The surface of PqqD, coenzyme PQQ synthesis protein D from Brevibacillus, posed a mixed chemical problem. Its helices and neighboring strands offered aromatic and aliphatic side chains to cover, but among them lay acidic groups that need water or a polar partner. A 90-residue minibinder had to accommodate both.

Target sequence: MMSPYQVNKDIFYDQNAEGIFVLTPEGQTILFEDEVACTLWTHICTKETITLEEMLKEISGKFNVNTENTMITNDIQMFLDELVRHRLLTT

Starting binder sequence: NLNLSEEEIREQIRNMIGGKNPSPARIIRMQIRLYPLAAAEVRAEGPDPKKEAQLQKLREQVEEALREVEKNPGDYPPKMRQRLKEVLRQ

The predicted pose of the binder on its target:
Amino acid sequence: MMSPYQVNKDIFYDQNAEGIFVLTPEGQTILFEDEVACTLWTHICTKETITLEEMLKEISGKFNVNTENTMITNDIQMFLDELVRHRLLTT
Amino acid sequence: NLNLSEEEIREQIRNMIGGKNPSPARIIRMQIRLYPLAAAEVRAEGPDPKKEAQLQKLREQVEEALREVEKNPGDYPPKMRQRLKEVLRQ
Repeated sequence: MMSPYQVNKDIFYDQNAEGIFVLTPEGQTILFEDEVACTLWTHICTKETITLEEMLKEISGKFNVNTENTMITNDIQMFLDELVRHRLLTT
Repeated sequence: NLNLSEEEIREQIRNMIGGKNPSPARIIRMQIRLYPLAAAEVRAEGPDPKKEAQLQKLREQVEEALREVEKNPGDYPPKMRQRLKEVLRQ
């Protein structure tokens, strides 16, 4: 059983017509401008913890994807890993 | 969006991984919008060293953005210099 990711609640971000921009703890600005990216980030922000399984449920509930497809699972895993690299999530 | 194919959905996820590089003007607009919101949050929540450090880093970026716009005014929207100065007064 995979351990959940912890959501960093000390993150400044702002949503506007261009998308969602986020200030990382290291001082980088990240822009989530695509509908899918914004949906995933918005969901993450409502949680204290998240798991890969929760993210797959969210994307399949909002978008027309087959979660049995290992390619989409790998994409989401890499997305979560990128958020950990930026300290937006922790393990 | 009901019209996105699975491959388009995957591409949108991967775009976040690969790192698009927004233009300098777009980055500065993001900083102008974010700084007063972050400053207000820090004031409202009381001392938090992590958030104060993030706010200080963002302030330094706004200061650098002002220097960039003053050095290269033709590369930026006409009002951007004044907007940066107004943000820094906060």

The binder's first helix lay against the target's helices, while its second and third crossed the strands. Each design made one edit to the baseline, the best design up to that point. All structures and binding effects described here were predicted by computation, not measured.

## Serine at position 61

In the model, serine in place of Gln61 appeared to leave the binder no better or worse at binding. The glutamine, on the third helix, had hydrogen-bonded to the backbone of target Gly27, which the shorter serine hardly reached. That bond seemed dispensable, and the starting design remained the baseline.

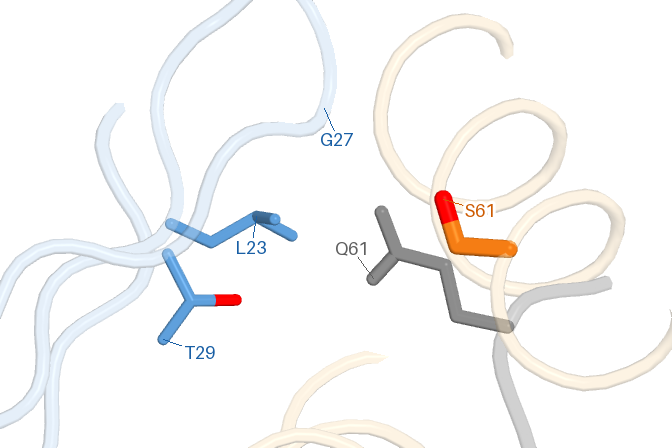
Serine (orange) in place of Gln61 (gray), with target Leu23, Gly27 and Thr29 (blue). In every panel, a dashed line is a polar contact in that particular model; the text goes by what most predictions agree on, which may be fewer bonds.

## Histidine at position 33

With histidine in place of Arg33, the binder was predicted to bind about as strongly as before. This second-helix position traded a salt bridge to target Asp14 for a hydrogen bond, stayed against Asn16 and gained contact with Phe21. The new interactions may have offset the lost charge pairing. Arginine stayed.

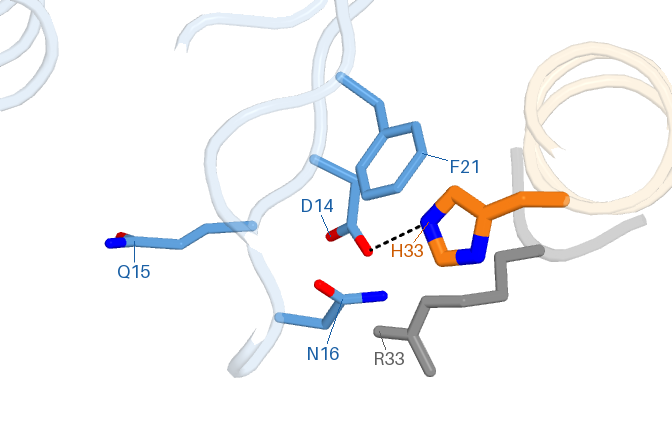
Histidine in place of Arg33, beside target Asp14, Asn16 and Phe21.

## Leucine at position 9

The design bearing leucine in place of Ile9 was expected to hold the target about as well as the baseline. Both isomers reached from the first helix to target Val36, Ile59, Phe63 and Val65, suggesting that this greasy patch accepted either shape. The edit was not kept.

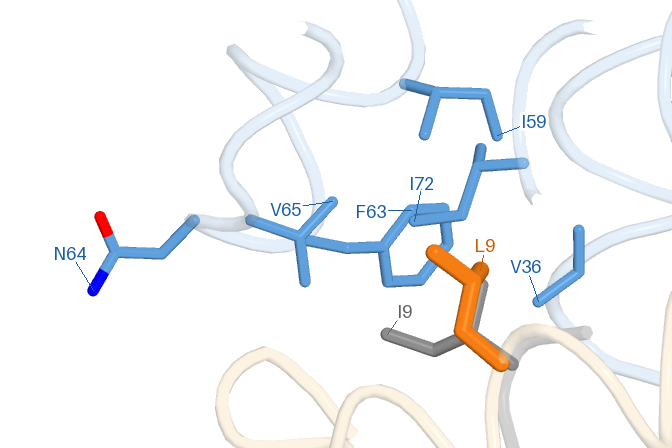
Leucine in place of Ile9, among target Val36, Ile59, Phe63 and Val65.

## Lysine at position 54

Lysine in place of Gln54 was unfavorable for predicted binding. On the third helix, glutamine had rested against target Phe12 and Pro25. Lysine kept the Phe12 contact and hydrogen-bonded to the backbone of target Asp10, but lost Pro25. A long, charged side chain may have suited this spot less well than a neutral amide, and glutamine was retained.

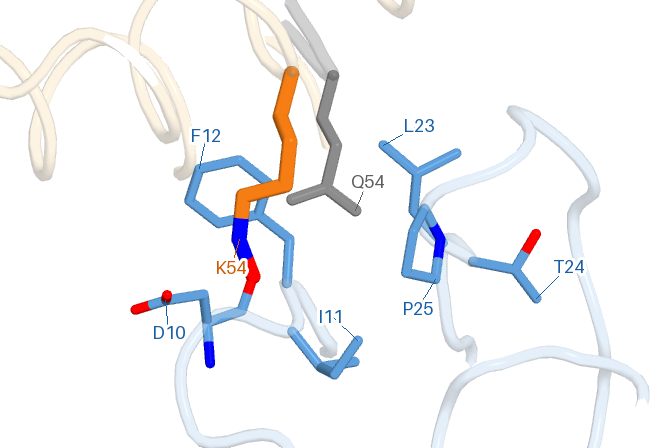
Lysine in place of Gln54, near target Asp10, Phe12 and Pro25.

## Lysine at position 26

Against the baseline, lysine in place of Arg26 gave better computed binding. The second-helix arginine had formed salt bridges with target Glu18 and Glu33 while touching Leu31. Lysine preserved all but the Glu18 bridge. Since contacts were only lost, here and elsewhere, they did not explain the gain. This design became the baseline.

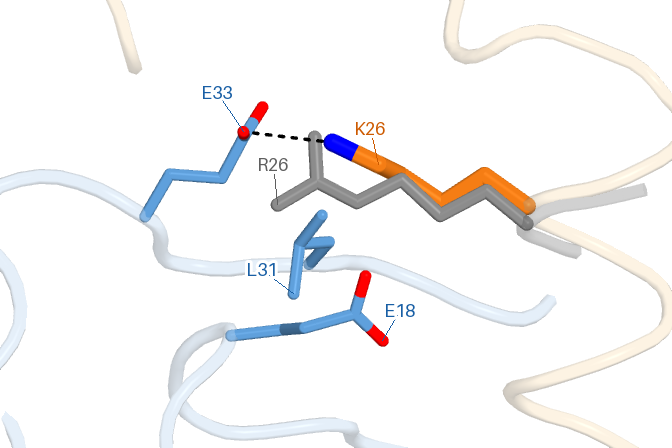
Lysine in place of Arg26, with target Glu18, Leu31 and Glu33.

## Glutamine at position 30

Glutamine in place of Met30 appeared to make little difference to modelled binding. Methionine had lain against target Phe21 and Leu31 from the second helix. Glutamine kept Phe21 and exchanged Leu31 for hydrogen bonds to target Asn16 and Glu18, plausibly an even trade where nonpolar and polar surfaces met. The baseline kept methionine.

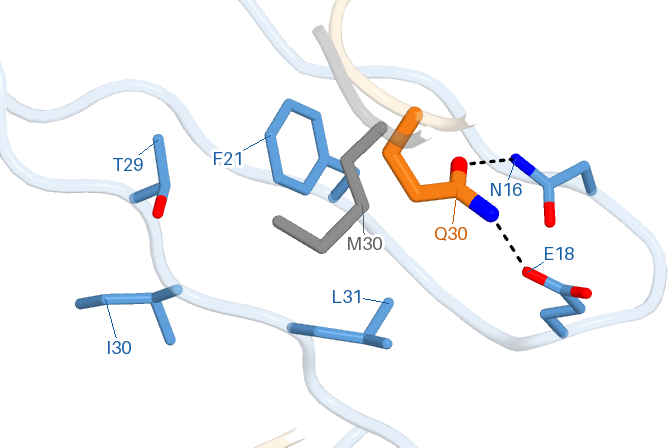
Glutamine in place of Met30, near target Asn16, Glu18, Phe21 and Leu31.

## Histidine at position 31

With histidine in place of Gln31, predicted binding was about as strong as before. The ring settled against target Thr29, which the second-helix glutamine had only grazed. Other contacts shifted both ways: binder Lys26 gained a salt bridge to target Glu18, while binder Val42 left target Phe12. The edit was set aside.

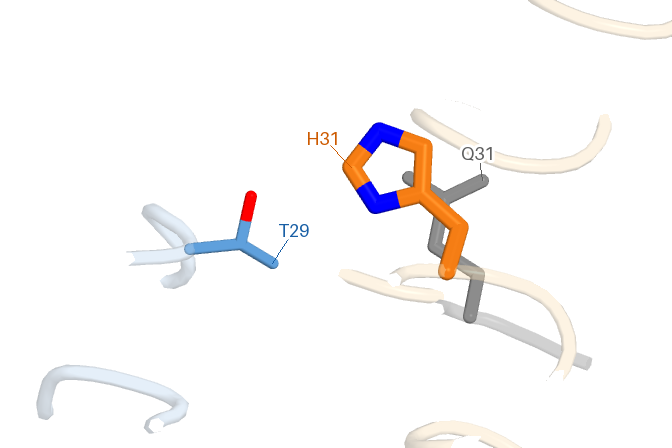
Histidine in place of Gln31, next to target Thr29.

## Alanine at position 6

The binder carrying alanine in place of Glu6 was predicted to stick less well than the baseline. Glutamate, early in the first helix, had touched target Val65 and hydrogen-bonded to Asn69, whereas alanine only brushed Val65 and Ile72. Shrinking the side chain to a methyl group may have been costly, though this design could not pin the loss on any particular contact. Glutamate stayed.

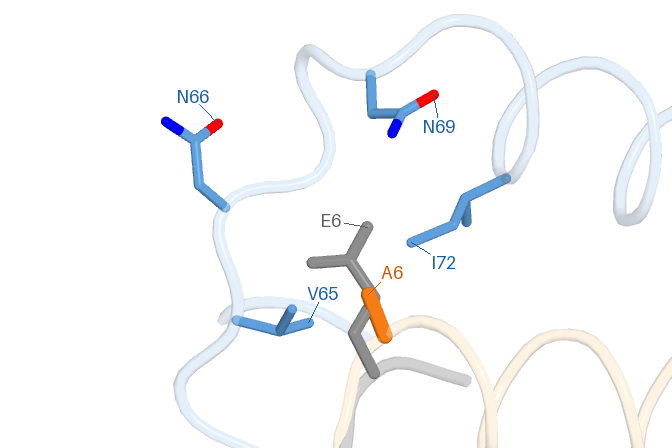
Alanine in place of Glu6, near target Val65, Asn69 and Ile72.

## Glycine at position 16

Glycine in place of Met16 was favorable for computed binding. In the loop after the first helix, methionine had nestled against target Phe32, Ala37 and Phe79, which glycine scarcely reached. However, binder Ile17 moved from target Met78 and Phe79 to Ile30 and Phe32, and binder Ile13 gained contact with target Ile59.

Glycine frees space and permits backbone angles that other residues disfavor, so it may have let the loop settle differently against the target's strand. The edit was carried forward alongside Lys26.

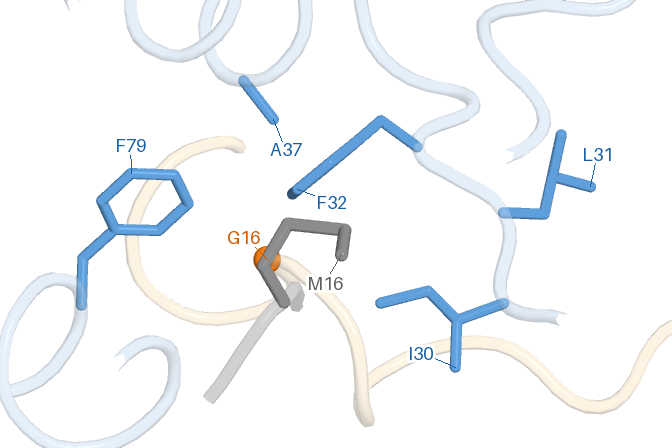
Glycine in place of Met16, with target Ile30, Leu31, Phe32, Ala37 and Phe79.

## Proline at position 2

In the model, proline in place of Leu2 seemed neither to help nor to hurt binding. Leucine, in the binder's opening loop, had only skimmed target Glu35, and proline made no lasting contact. There was apparently little to lose here, and the baseline stood.

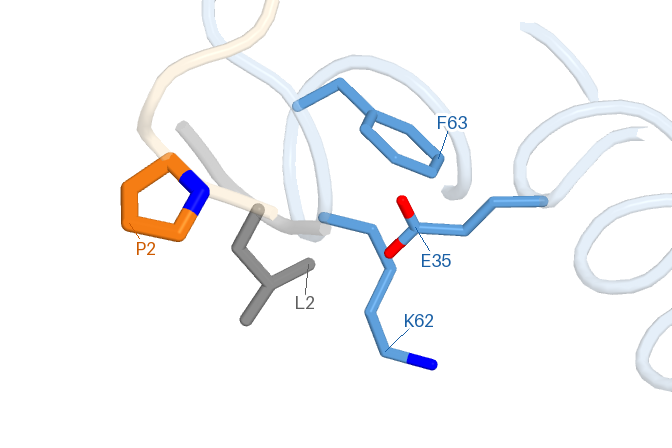
Proline in place of Leu2, with target Glu35, Lys62 and Phe63.

## Leucine at position 6

With leucine in place of Glu6, the binder was expected to bind about as tightly as before. The hydrogen bond to target Asn69 disappeared, leaving only glancing contact with Val65, Thr70 and Ile72. That bond was therefore not essential. Side-chain size might explain the contrast with alanine, although the baseline had also changed in between. Leucine was not adopted.

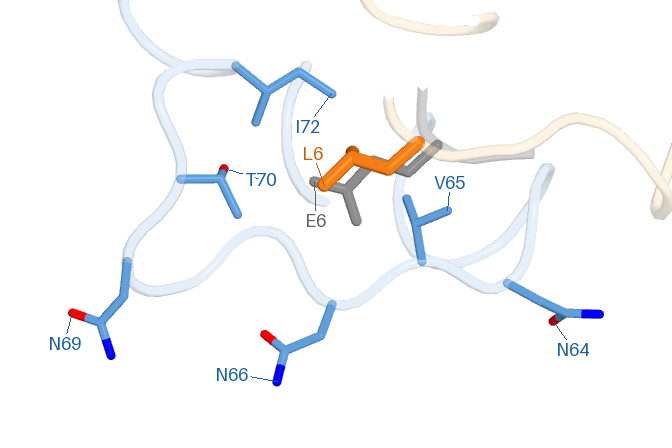
Leucine in place of Glu6, near target Val65, Asn69, Thr70 and Ile72.

## Phenylalanine at position 54

The design with phenylalanine in place of Gln54 was predicted to hold the target far less well than the baseline. In that baseline, glutamine hydrogen-bonded to the backbone of target Asp10 and Thr24 while lying against Phe12 and Pro25. The ring touched target Phe12 and Leu23 but could not make those bonds, and binder Val42 lost its contact with Phe12.

Together with the lysine result, this suggested a site fitted to the size and polarity of an amide. Glutamine stayed.

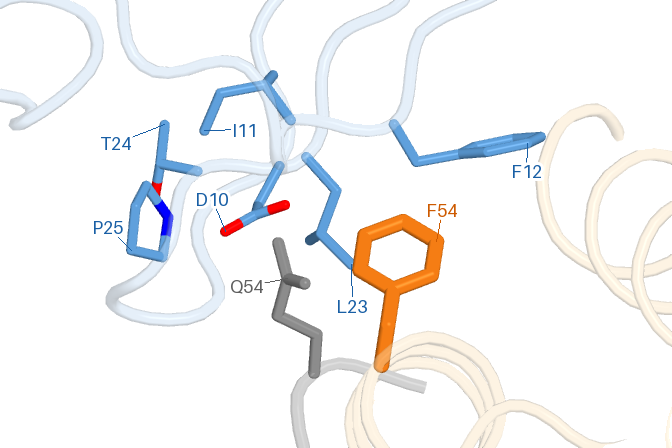
Phenylalanine in place of Gln54, among target Asp10, Phe12, Leu23, Thr24 and Pro25.

## Isoleucine at position 42

Isoleucine in place of Val42 favored binding in the prediction. Both side chains met target Phe12 from the second helix, and no new partner appeared. Isoleucine keeps valine's branching and adds a carbon, so it may have covered the aromatic ring more snugly. It joined Gly16 and Lys26 in the baseline.

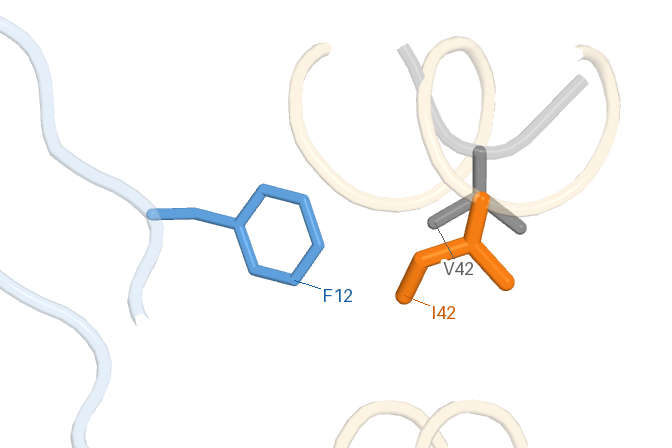
Isoleucine in place of Val42, beside target Phe12.

## Alanine at position 64

Compared with the baseline, alanine in place of Glu64 gave roughly equivalent computed binding. Neither residue made a consistent target contact from this part of the third helix, which probably explained the indifference. The edit was not carried forward.

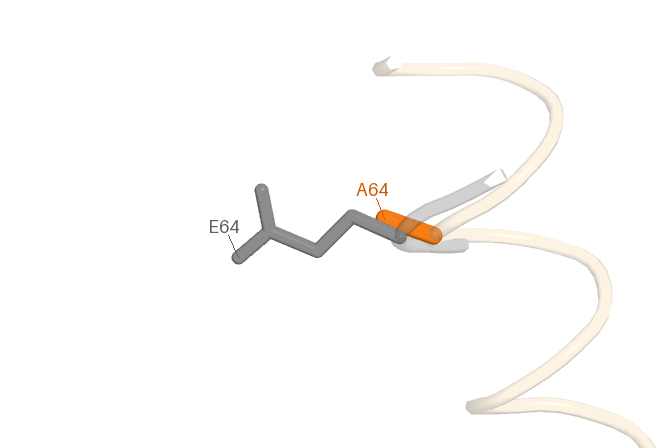
Alanine in place of Glu64, with no target residue near enough to show.

## Lysine at position 4

Lysine in place of Leu4 appeared to leave modelled binding much as it was. Like leucine, it reached from the opening loop to target Phe63, and it added contact with Val36 and a salt bridge to Glu35. Charge pairs near an interface's rim compete with water, which may be why this one brought no benefit. Leucine stayed.

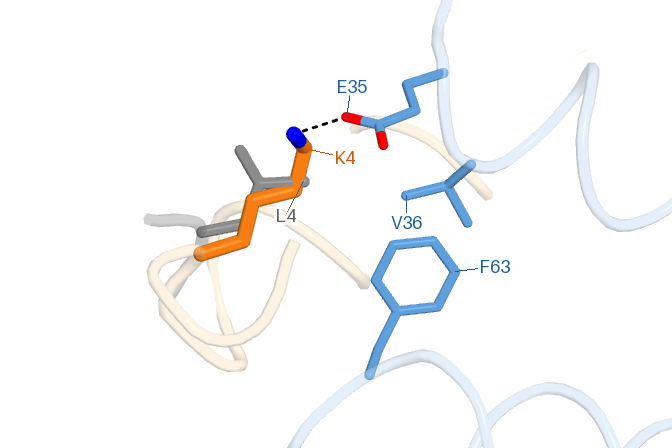
Lysine in place of Leu4, near target Glu35, Val36 and Phe63.

## Leucine at position 26

With leucine in place of Lys26, the binder was predicted to bind about as strongly as before. Lysine had hydrogen-bonded to the backbone of target Glu18, paired with Glu33 and touched Leu31. Leucine instead met target Phe21, while binder Met30 gained contact with target Thr29 and Ile30. Nonpolar packing may have compensated, so positive charge did not seem necessary here. The baseline kept lysine.

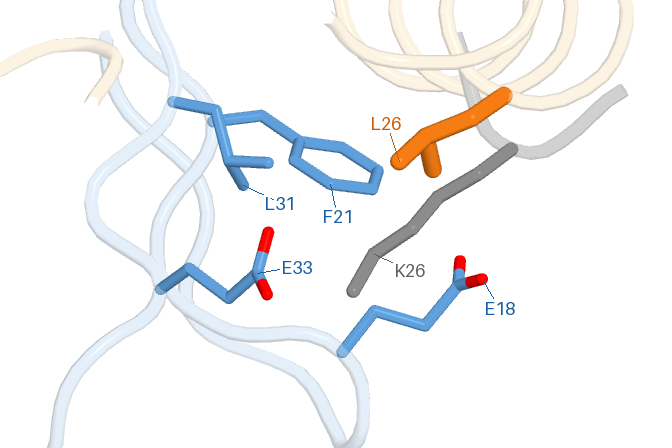
Leucine in place of Lys26, with target Glu18, Phe21, Leu31 and Glu33.

## Isoleucine at position 58

The binder bearing isoleucine in place of Leu58 was expected to stick far less well than the baseline. Both third-helix residues touched target Leu23, so the local contacts did not explain the drop. Farther away, binder Lys26 lost its hydrogen bond to target Glu18, and binder Arg33 left target Asn16. Branching closer to the backbone may have disturbed how the helices sat, and leucine was retained.

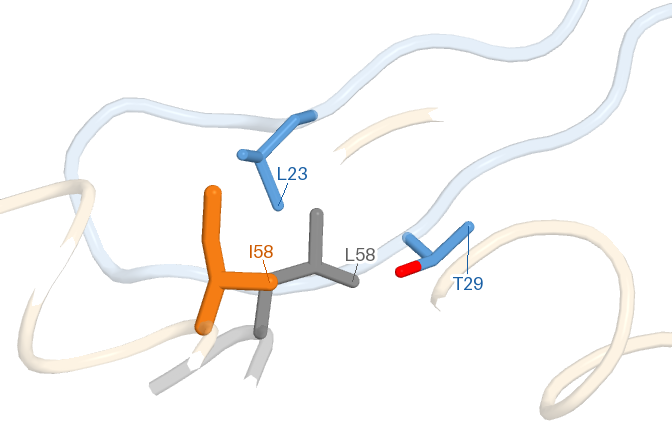
Isoleucine in place of Leu58, beside target Leu23 and Thr29.

## What the predictions favored

The best design combined glycine in place of Met16, lysine in place of Arg26 and isoleucine in place of Val42. It was predicted to bind far better than the start, with a confidently modelled interface.

Final binder sequence: NLNLSEEEIREQIRNGIGGKNPSPAKIIRMQIRLYPLAAAEIRAEGPDPKKEAQLQKLREQVEEALREVEKNPGDYPPKMRQRLKEVLRQ

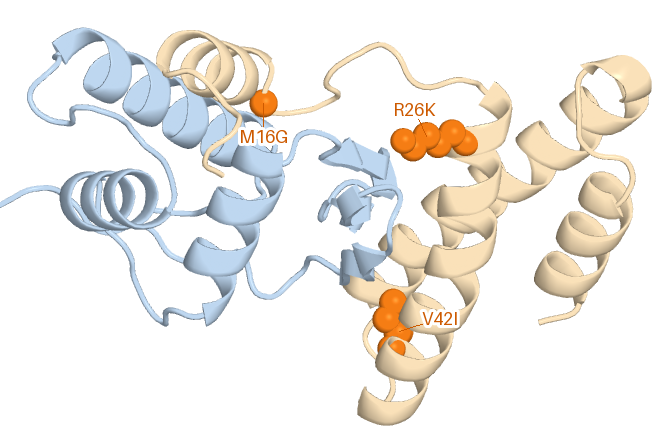
The final complex, with the target in pale blue, the binder in pale orange and side chains that differ from the start as orange spheres.

Against the target's helices, the favored design placed hydrophobic Ile9 and Ile13, with binder Arg10 and Arg14 pairing with target Asp75. Leucine served equally well at binder position 9, and position 6 accepted glutamate or leucine. In the following loop, the predictions preferred glycine to methionine at 16, with binder Ile17 against target Ile30 and Phe32, and binder Gly18 making a backbone hydrogen bond to target Leu31.

Across the strands, they favored isoleucine at binder position 42 against target Phe12, leucine at 58 against target Leu23, and glutamine at 54 reaching the target's backbone. Lysine outranked arginine at binder position 26, where leucine matched lysine, and positions 30, 33 and 61 tolerated the alternatives tried.

The edits to avoid, by these predictions, were alanine at 6, lysine at 54 and, above all, phenylalanine at 54 and isoleucine at 58.